Side-chain swaps in a minibinder against ArdA

The target is the antirestriction protein ArdA from Erwiniaceae, or possibly one domain of it.

Target sequence: MNFTNLIVSTFLTVNTFAKYNRGILCIKTIDPASYETEADFYARCKEIHADEISPEFLFESPTGLPSAIVNEYGLNWGLMAELVRHEKDGNGQAFISFLKLKGECSAEYFEQSFIDHAENQVAALEVIADMDSLLEPLPEALRGYFDFEAYARDLFLNEYDLFEGCVFRKI

Starting binder: MSRNRKLTYDEVREVIRFFLEEIRDDDPDFPPADFESEISVDPDTDPDEQVEELFEVLKELADLADNEEAYEKAAEFVRELARR

Computed backbone of the complex, before any changes:
């Protein structure tokens, strides 16, 4: 069993502006992960609020997903679909942390950036060296003379981030 | 005169959020994808009827989750908020 990741929930509550303006709080749920297409997702939303001819939807995340994914203006279907995909790989929380750190514009670079989990910088250095073959250019005969502490400091200033237990390459 | 004060939309939403967080600590997939319920919070809603409606929704969700403890915590929160 891989030790790493919290389970991420993608469930949303779905209300409409009309009901909100009337003081009706809807606890009507929908899970984007259950739908292959945005069109099928919105068709279900329309069915949920079939009492309205032209509903304008309001979504909320009970678990507090990042505003990049869902906020008072709507749902970013593309980022939600990416979250669902990464959650299937066990990396949903790392993706959320990446969005917090780098912003939504960097989402396509998550897989190139994410390395693994680490508790602290010492553990992160070990993971970085292993994953990126970071010590490969340094001949083994010279490694006893190498200032690894200075190297680690430069790595986490310039080339890597440790954030919320996740190790990322700066890209 | 009602026995309870009227809760605002934000207060009802906070109760629901608190309750769902209590359940999801143990059951992260909750609520079911097809769950549907609603609570009226308009200015003319009778406060005692509103509070009773909220208890009914919380109980329905708690029964679905098989989580009486979460219900009791949320019900206590409602009573504190609604106290005159």
């Amino acid at each position: 069993m891989n030790f790493t990741n919290l389970i991420v929930s993608t469930f949303l509550t779905v209300n409409t502006f009309a009901k909100y303006n009337r003081g009706i709080l809807c606890i009507k749920t929908i899970d984007p992960a259950s739908y292959e297409t945005e069109a099928d997702f919105y068709a279900r939303c329309k069915e949920i609020h079939a009492d309205e001819i032209s509903p304008e939807f309001l979504f909320e995340s009970p678990t507090g997903l990042p505003s990049a994914i869902v906020n008072e203006y709507g749902l970013n279907w593309g980022l939600m679909a990416e979250l669902v995909r990464h959650e299937k790989d066990g990396n949903g929380q790392a993706f959320i942390s990446f969005l917090k750190l780098k912003g939504e514009c960097s989402a396509e670079y998550f897989e190139q950036s994410f390395i693994d989990h680490a508790e602290n910088q010492v553990a992160a250095l070990e993971v970085i060296a292993d994953m990126d073959s970071l010590l490969e250019p340094l001949p083994e005969a010279l490694r006893g003379y190498f200032d690894f502490e200075a190297y680690a400091r430069d790595l986490f200033l310039n080339e890597y981030d440790l954030f919320e237990g996740c190790v990322f390459r700066k890209i | 005169m009602s026995r309870n004060r009227k809760l605002t939309y934000d207060e009802v939403r906070e109760v629901i959020r608190f309750f769902l967080e209590e359940i999801r600590d143990d059951d992260p997939d909750f609520p079911p994808a097809d769950f549907e319920s609603e609570i009226s919070v308009d200015p003319d809603t009778d406060p005692d009827e509103q509070v009773e409606e909220l208890f009914e929704v919380l109980k329905e969700l708690a029964d679905l989750a098989d989580n009486e403890e979460a219900y009791e915590k949320a019900a206590e929160f409602v009573r504190e908020l609604a106290r005159r």

All structures here are computed, and every statement about binding is a prediction, not a measurement.

1. The starting binder is the first template, the design each mutant is built on and compared with. What does Ala33Val do to a loop residue whose backbone hydrogen-bonds to target Thr29? Predicted binding is greatly reduced, and the mutant has no reliable placement on the target. Valine's branched side chain may disfavor the loop shape that this bond requires.

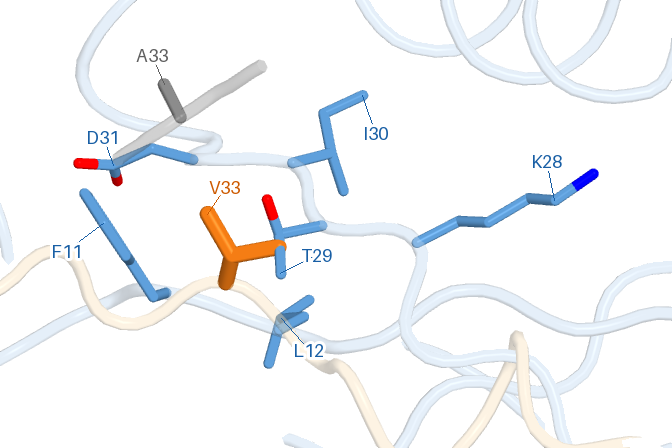
Ala33Val laid onto the template's pose near target Thr29, with the old side chain gray, the new one orange and target residues blue. The close-ups each come from a single predicted structure, whose polar contacts are dashed; a bond that most other predictions lack is treated as absent in the text.

2. Binder Glu38, in the strand, lies against target Ile24 and Cys26 and forms a salt bridge with Lys28. How does Glu38Asp fare? Computed binding goes down. Aspartate keeps the salt bridge but loses the packing, and binder Glu36 leaves target Lys28. The shorter side chain probably supplies the charge without covering enough surface.

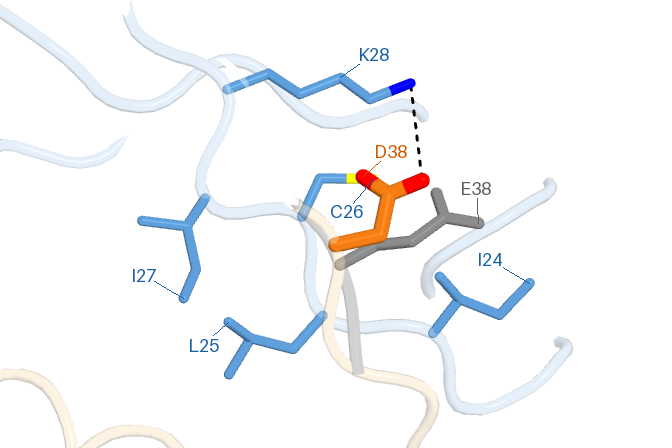
Glu38Asp beside target Ile24, Cys26 and Lys28.

3. What follows from Leu20Gly, at a first-helix position that only grazes target Pro62? Computed binding goes down sharply, and no dependable complex emerges. So light a contact hardly explains this; more likely, glycine weakens the helix and removes nonpolar bulk that supports the binding face.

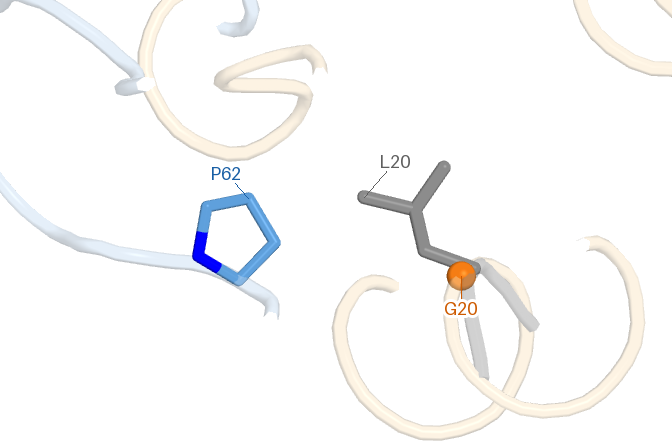
Leu20Gly laid onto the template's pose near target Pro62.

4. Val57, in the binder's second helix, just brushes target Ile27. What is the effect of Val57Ser? Predicted binding is reduced. Serine makes no lasting contact with the target, and a small polar group may suit these nonpolar surroundings poorly.

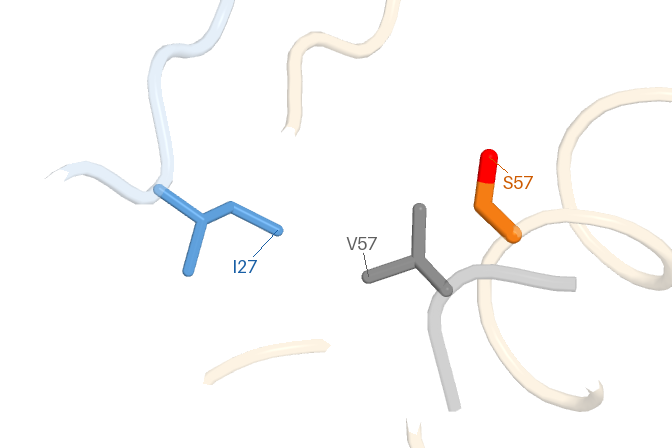
Val57Ser near target Ile27.

5. Binder Phe35, in the loop before the strand, rests on target Ile27 and pairs its backbone with Thr29. What happens with Phe35His? Predicted binding is greatly reduced, with no trustworthy docked structure. Histidine keeps a ring, but a more polar one, which is probably a poor partner for isoleucine.

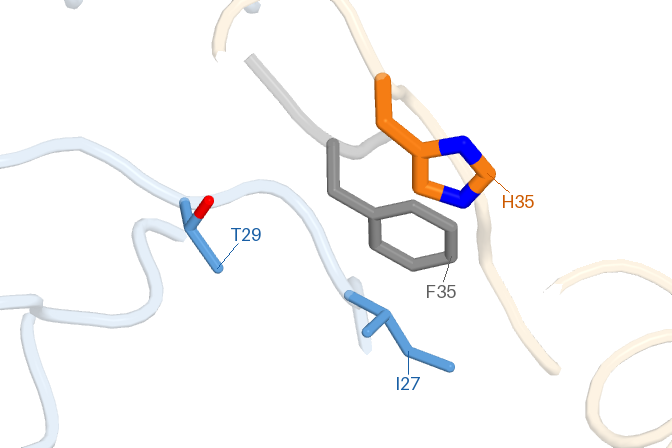
Phe35His with target Ile27 and Thr29.

6. What about Tyr9Ile + Glu36Gln? Tyr9, in the first helix, sits against target Tyr20 and Leu25, while Glu36, in the strand, leans on target Lys28. Computed binding goes down. Binder Ile9 touches only target Tyr20, Gln36 stays on target Lys28, and binder Val41 gains packing on target Gly23. Losing the ring's reach is a plausible cause, but the lost charge could also contribute.

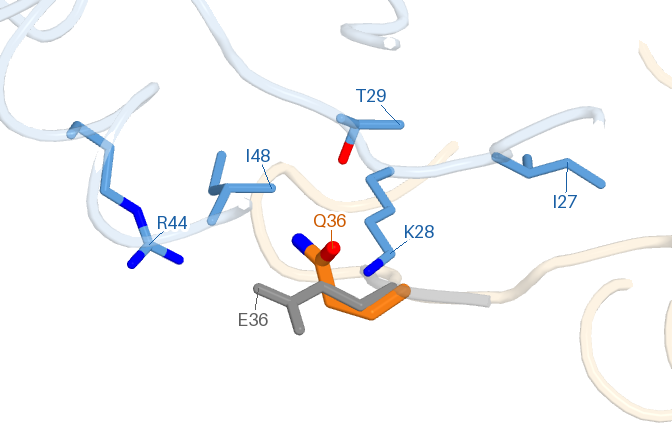
Glu36Gln near target Lys28, Arg44 and Ile48.

7. How does Tyr9Gln behave on its own, replacing that same ring against target Tyr20 and Leu25? Predicted binding is reduced by a wide margin, and the binder's position becomes uncertain. A flexible amide probably cannot replace the broad surface that tyrosine presents to this patch.

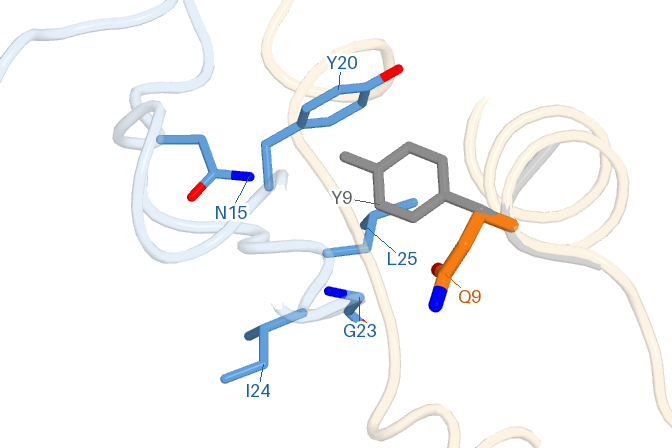
Tyr9Gln laid onto the template's pose near target Tyr20 and Leu25.

8. Arg17, in the first helix, skims target Pro62; Ile39, in the strand, pairs its backbone with target Leu25 and touches Ile27. Where does Arg17Phe + Ile39Met lead? Predicted binding is improved, and this mutant becomes the template. Binder Phe17 settles against target Thr13, Glu60 and Pro62. Met39 keeps the backbone bond but not the Ile27 contact, and binder Glu38 comes off target Cys26. The ring filling an underused patch is the likelier source of the gain, though neither swap is tried alone.

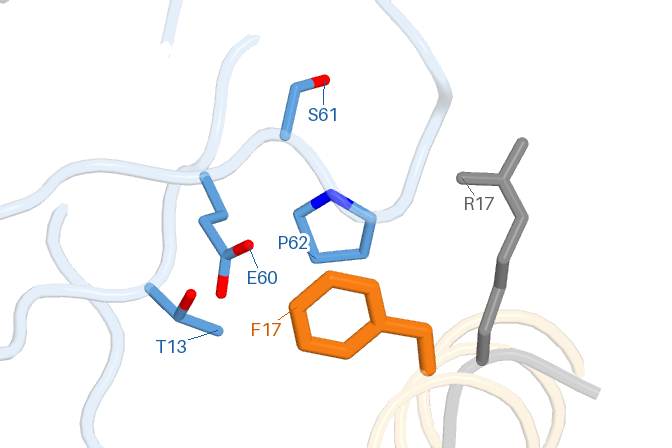
Arg17Phe with target Thr13, Glu60 and Pro62.

9. What comes of Tyr9Trp + Pro31Tyr? In this template Tyr9 covers target Tyr20, Gly23 and Leu25, and the loop residue Pro31 rests on target Thr29. Computed binding goes down steeply. Trp9 adds target Ile24 to the tyrosine's contacts, and binder Tyr31 lies on target Phe11 and Asp31. Elsewhere some contacts form, while binder Arg13 and Ser37 lose their packing on target Leu25 and Ile27, respectively. The extra bulk or the loss of proline's stiffness may disturb the fit.

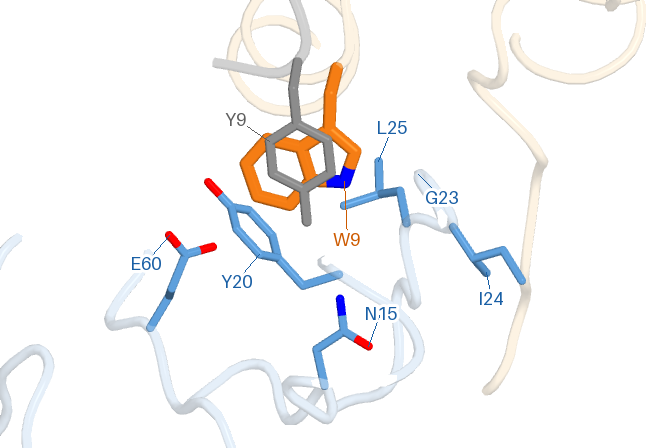
Tyr9Trp among target Tyr20, Gly23, Ile24 and Leu25.

10. Glu21, in the first helix, touches target Thr63. What does the charge reversal Glu21Arg bring? Computed binding goes up, and the swap joins the template. Arginine lies along target Pro62 and Thr63 and hydrogen-bonds to the Pro62 backbone; binder Tyr9 also gains a bond to the backbone of target Ile24. Arginine probably helps because it is long and, unlike glutamate, can donate a hydrogen bond to a carbonyl.

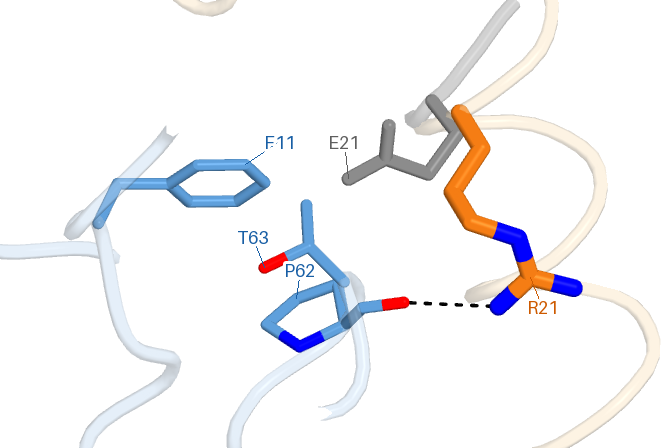
Glu21Arg beside target Pro62 and Thr63.

11. Binder Tyr9 now contacts target Tyr20, Gly23, Ile24 and Leu25, and hydrogen-bonds to Asn15 and the Ile24 backbone. Binder Val41, in the loop after the strand, pairs its backbone with target Gly23. How does Tyr9Leu + Val41Leu compare? Predicted binding is greatly reduced. Leu41 keeps its backbone bond, but Leu9 retains only target Tyr20. This points to the missing ring and hydroxyl, without excluding a cost at position 41.

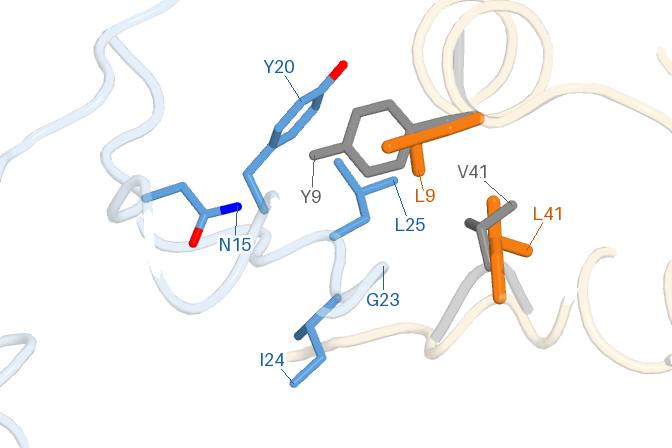
Tyr9Leu + Val41Leu near target Asn15, Tyr20, Gly23, Ile24 and Leu25.

12. What is the result of Arg13Leu + Pro31Gln? Arg13, in the first helix, lies on target Leu25 and forms a salt bridge with Glu60, while Pro31 meets target Thr29. Computed binding goes far down. Leucine touches both of arginine's partners but cannot pair with the charge, and binder Gln31 merely grazes target Asp31. Binder Tyr9 loses its contact with target Gly23 and its bond to Ile24, although binder Val12 and Pro32 gain contacts. The broken salt bridge, a looser loop or both could be responsible.

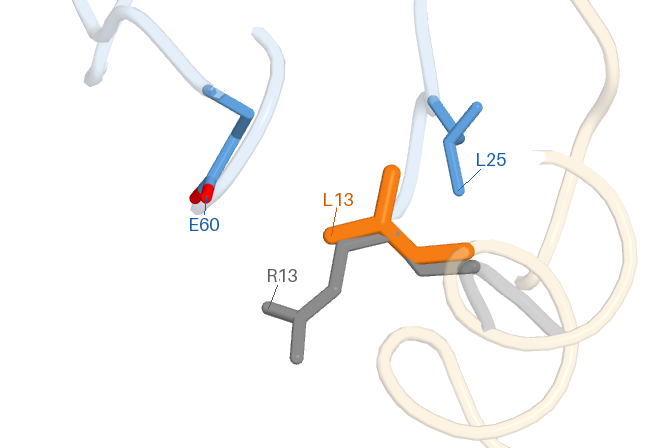
Arg13Leu with target Leu25 and Glu60.

13. In the current template, Glu38 packs only against target Ile24. What does Glu38Ile do? Predicted binding is reduced severely, leaving no credible bound arrangement. Isoleucine usually suits both strands and nonpolar neighbors, so the contacts do not explain this. The site may prefer a longer, more flexible side chain with a polar tip.

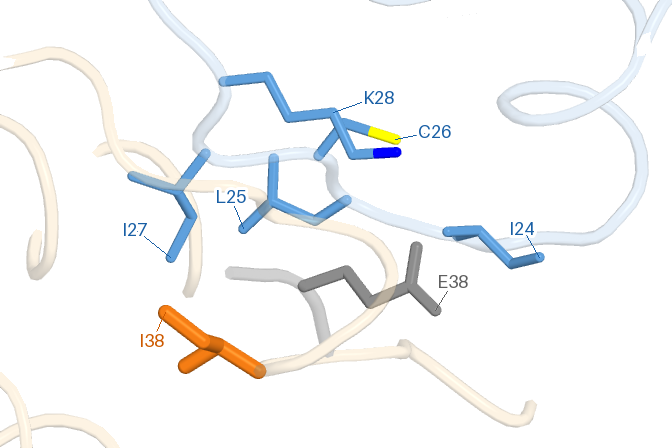
Glu38Ile laid onto the template's pose near target Ile24, Cys26 and Lys28.

14. Ile16, in the first helix, sits against target Leu25 and Ile27. How does the complex respond to Ile16Tyr? Computed binding goes down heavily. The binder shifts, and Tyr16 keeps only Ile27. Binder Tyr9 loses its bond to target Ile24, Arg21 its packing on target Pro62, and Phe35 its packing on target Ile27. The ring seems too large for this space.

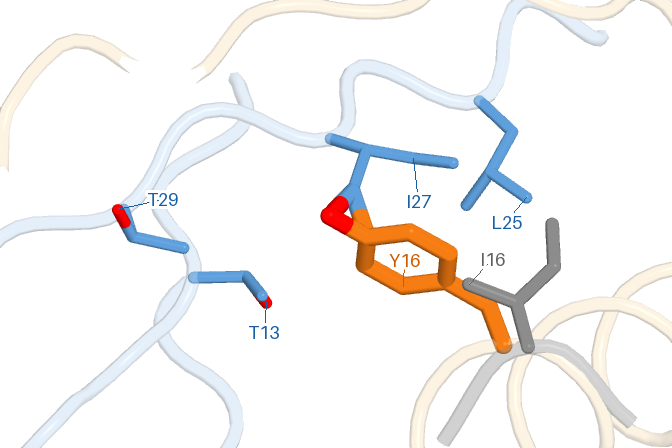
Ile16Tyr with target Leu25 and Ile27.

15. What happens with Asp25Ser + Ser40Leu? Asp25, in the first helix, has no persistent target contact, and Ser40, in the strand, lightly touches target Gly23 and Ile24. Predicted binding is reduced. Ser25 also stays clear, while Leu40 reaches target Leu25 in a shifted complex. Binder Phe35 takes over from Ser37 in backbone pairing with target Ile27, and Arg13 and Pro31 lose packing. Leucine may pull the strand out of register, although the two swaps are not separated.

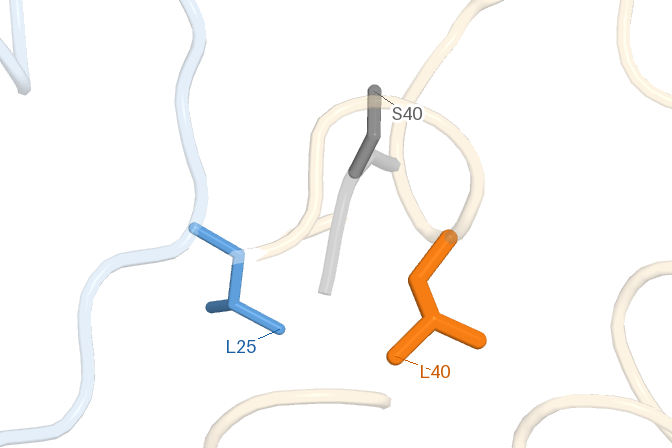
Ser40Leu near target Leu25, with the template laid onto the mutant's pose.

16. With binder Phe35 on target Ile27 and Glu38 on target Ile24, what does Phe35Met + Glu38Lys change? Computed binding goes down. Both contacts survive and Met35 adds a backbone hydrogen bond to target Lys28, but binder Tyr9 loses its bond to target Ile24. Placing a positive charge near Lys28 may be costly, as may giving up the ring.

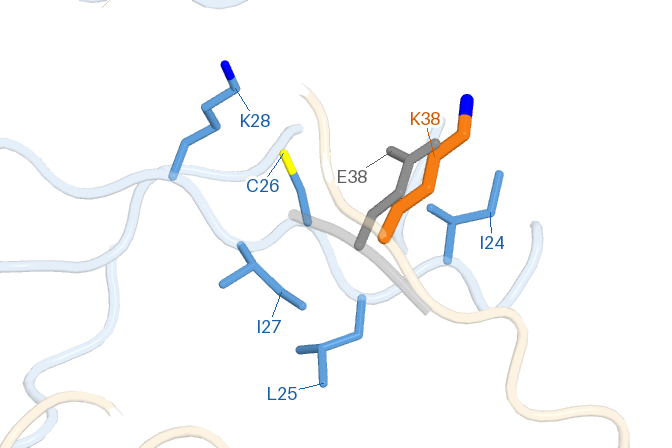
Glu38Lys near target Ile24, Cys26 and Lys28.

17. Arg24, in the first helix, rests on target Phe11. What is the effect of Arg24Ala? Predicted binding is improved, and the swap is carried forward. Alanine still touches Phe11. Binder Val12 and Leu20 gain packing on target Leu25 and Ile27, respectively, and Phe35 trades its Ile27 contact for backbone pairing with target Thr29. A small, helix-favoring residue may let the helix seat more closely.

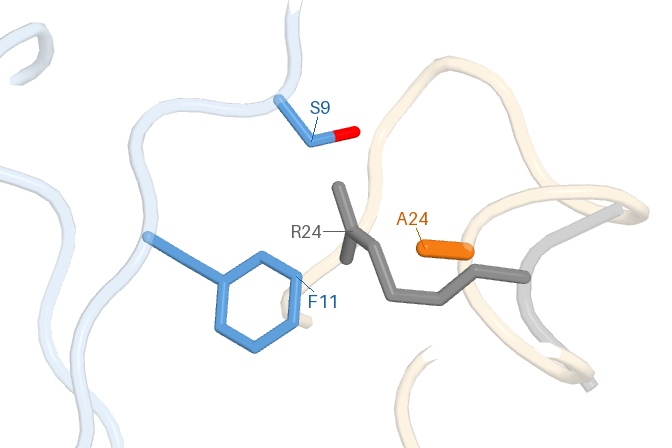
Arg24Ala near target Ser9 and Phe11.

18. Binder Glu36 now forms a salt bridge with target Arg44. How does Glu36Asp fare? Predicted binding is essentially unchanged, so the template stays. Aspartate pairs with target Lys28 instead, while binder Val12 and Glu38 lose packing on target Leu25 and Cys26. With basic partners at different distances, either acid apparently finds one.

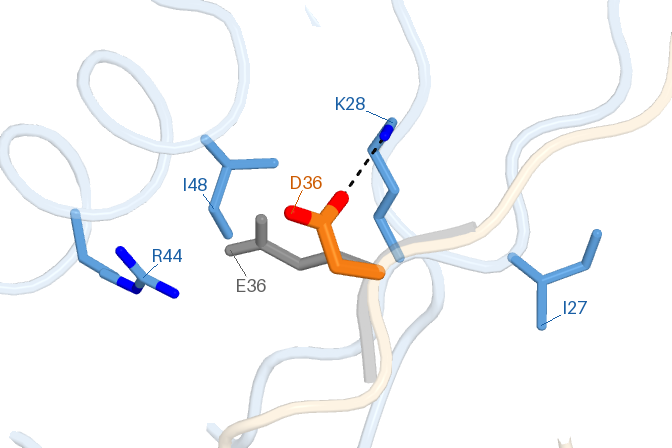
Glu36Asp near target Lys28 and Arg44.

The best design is mutant 17, which carries Arg17Phe + Glu21Arg + Arg24Ala + Ile39Met. Its predicted binding is greatly improved over the start, and its interface is modelled with confidence.

Final binder: MSRNRKLTYDEVREVIFFFLREIADDDPDFPPADFESEMSVDPDTDPDEQVEELFEVLKELADLADNEEAYEKAAEFVRELARR

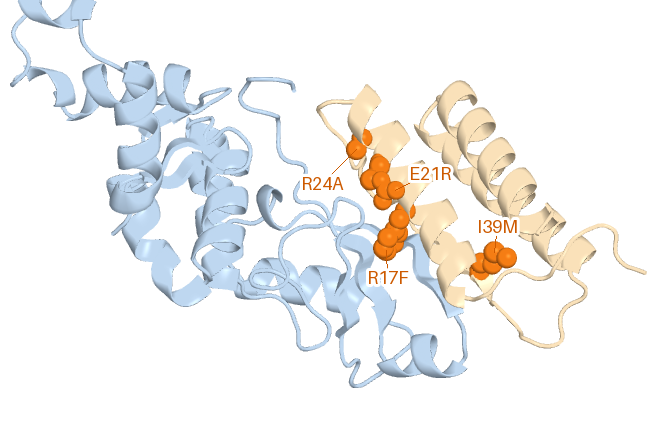
The final complex, with the target pale blue, the binder pale orange and the side chains that differ from the start as orange spheres.

The predictions favor a binder that pairs backbone to backbone with target Gly23, Leu25, Ile27 and Thr29, through binder positions 41, 39, 37 and 35, and lays a helix alongside. That helix does best with tyrosine at 9 against target Tyr20 and Leu25, a compact aliphatic residue at 16, and leucine at 20. Its better versions also have arginine at 13 for target Glu60, phenylalanine at 17 and arginine at 21 around target Pro62, and alanine at 24 beside target Phe11. In the loop and strand, the models prefer Ala33, Phe35, either acid at 36 and glutamate at 38.

They disfavor glycine at 20, a bulky ring at 16, valine at 33, polar replacements at 35 or 57, and shortening or branching at 38. Replacing Pro31 or Arg13, or enlarging Ser40, also looks risky, though each is seen only alongside another swap.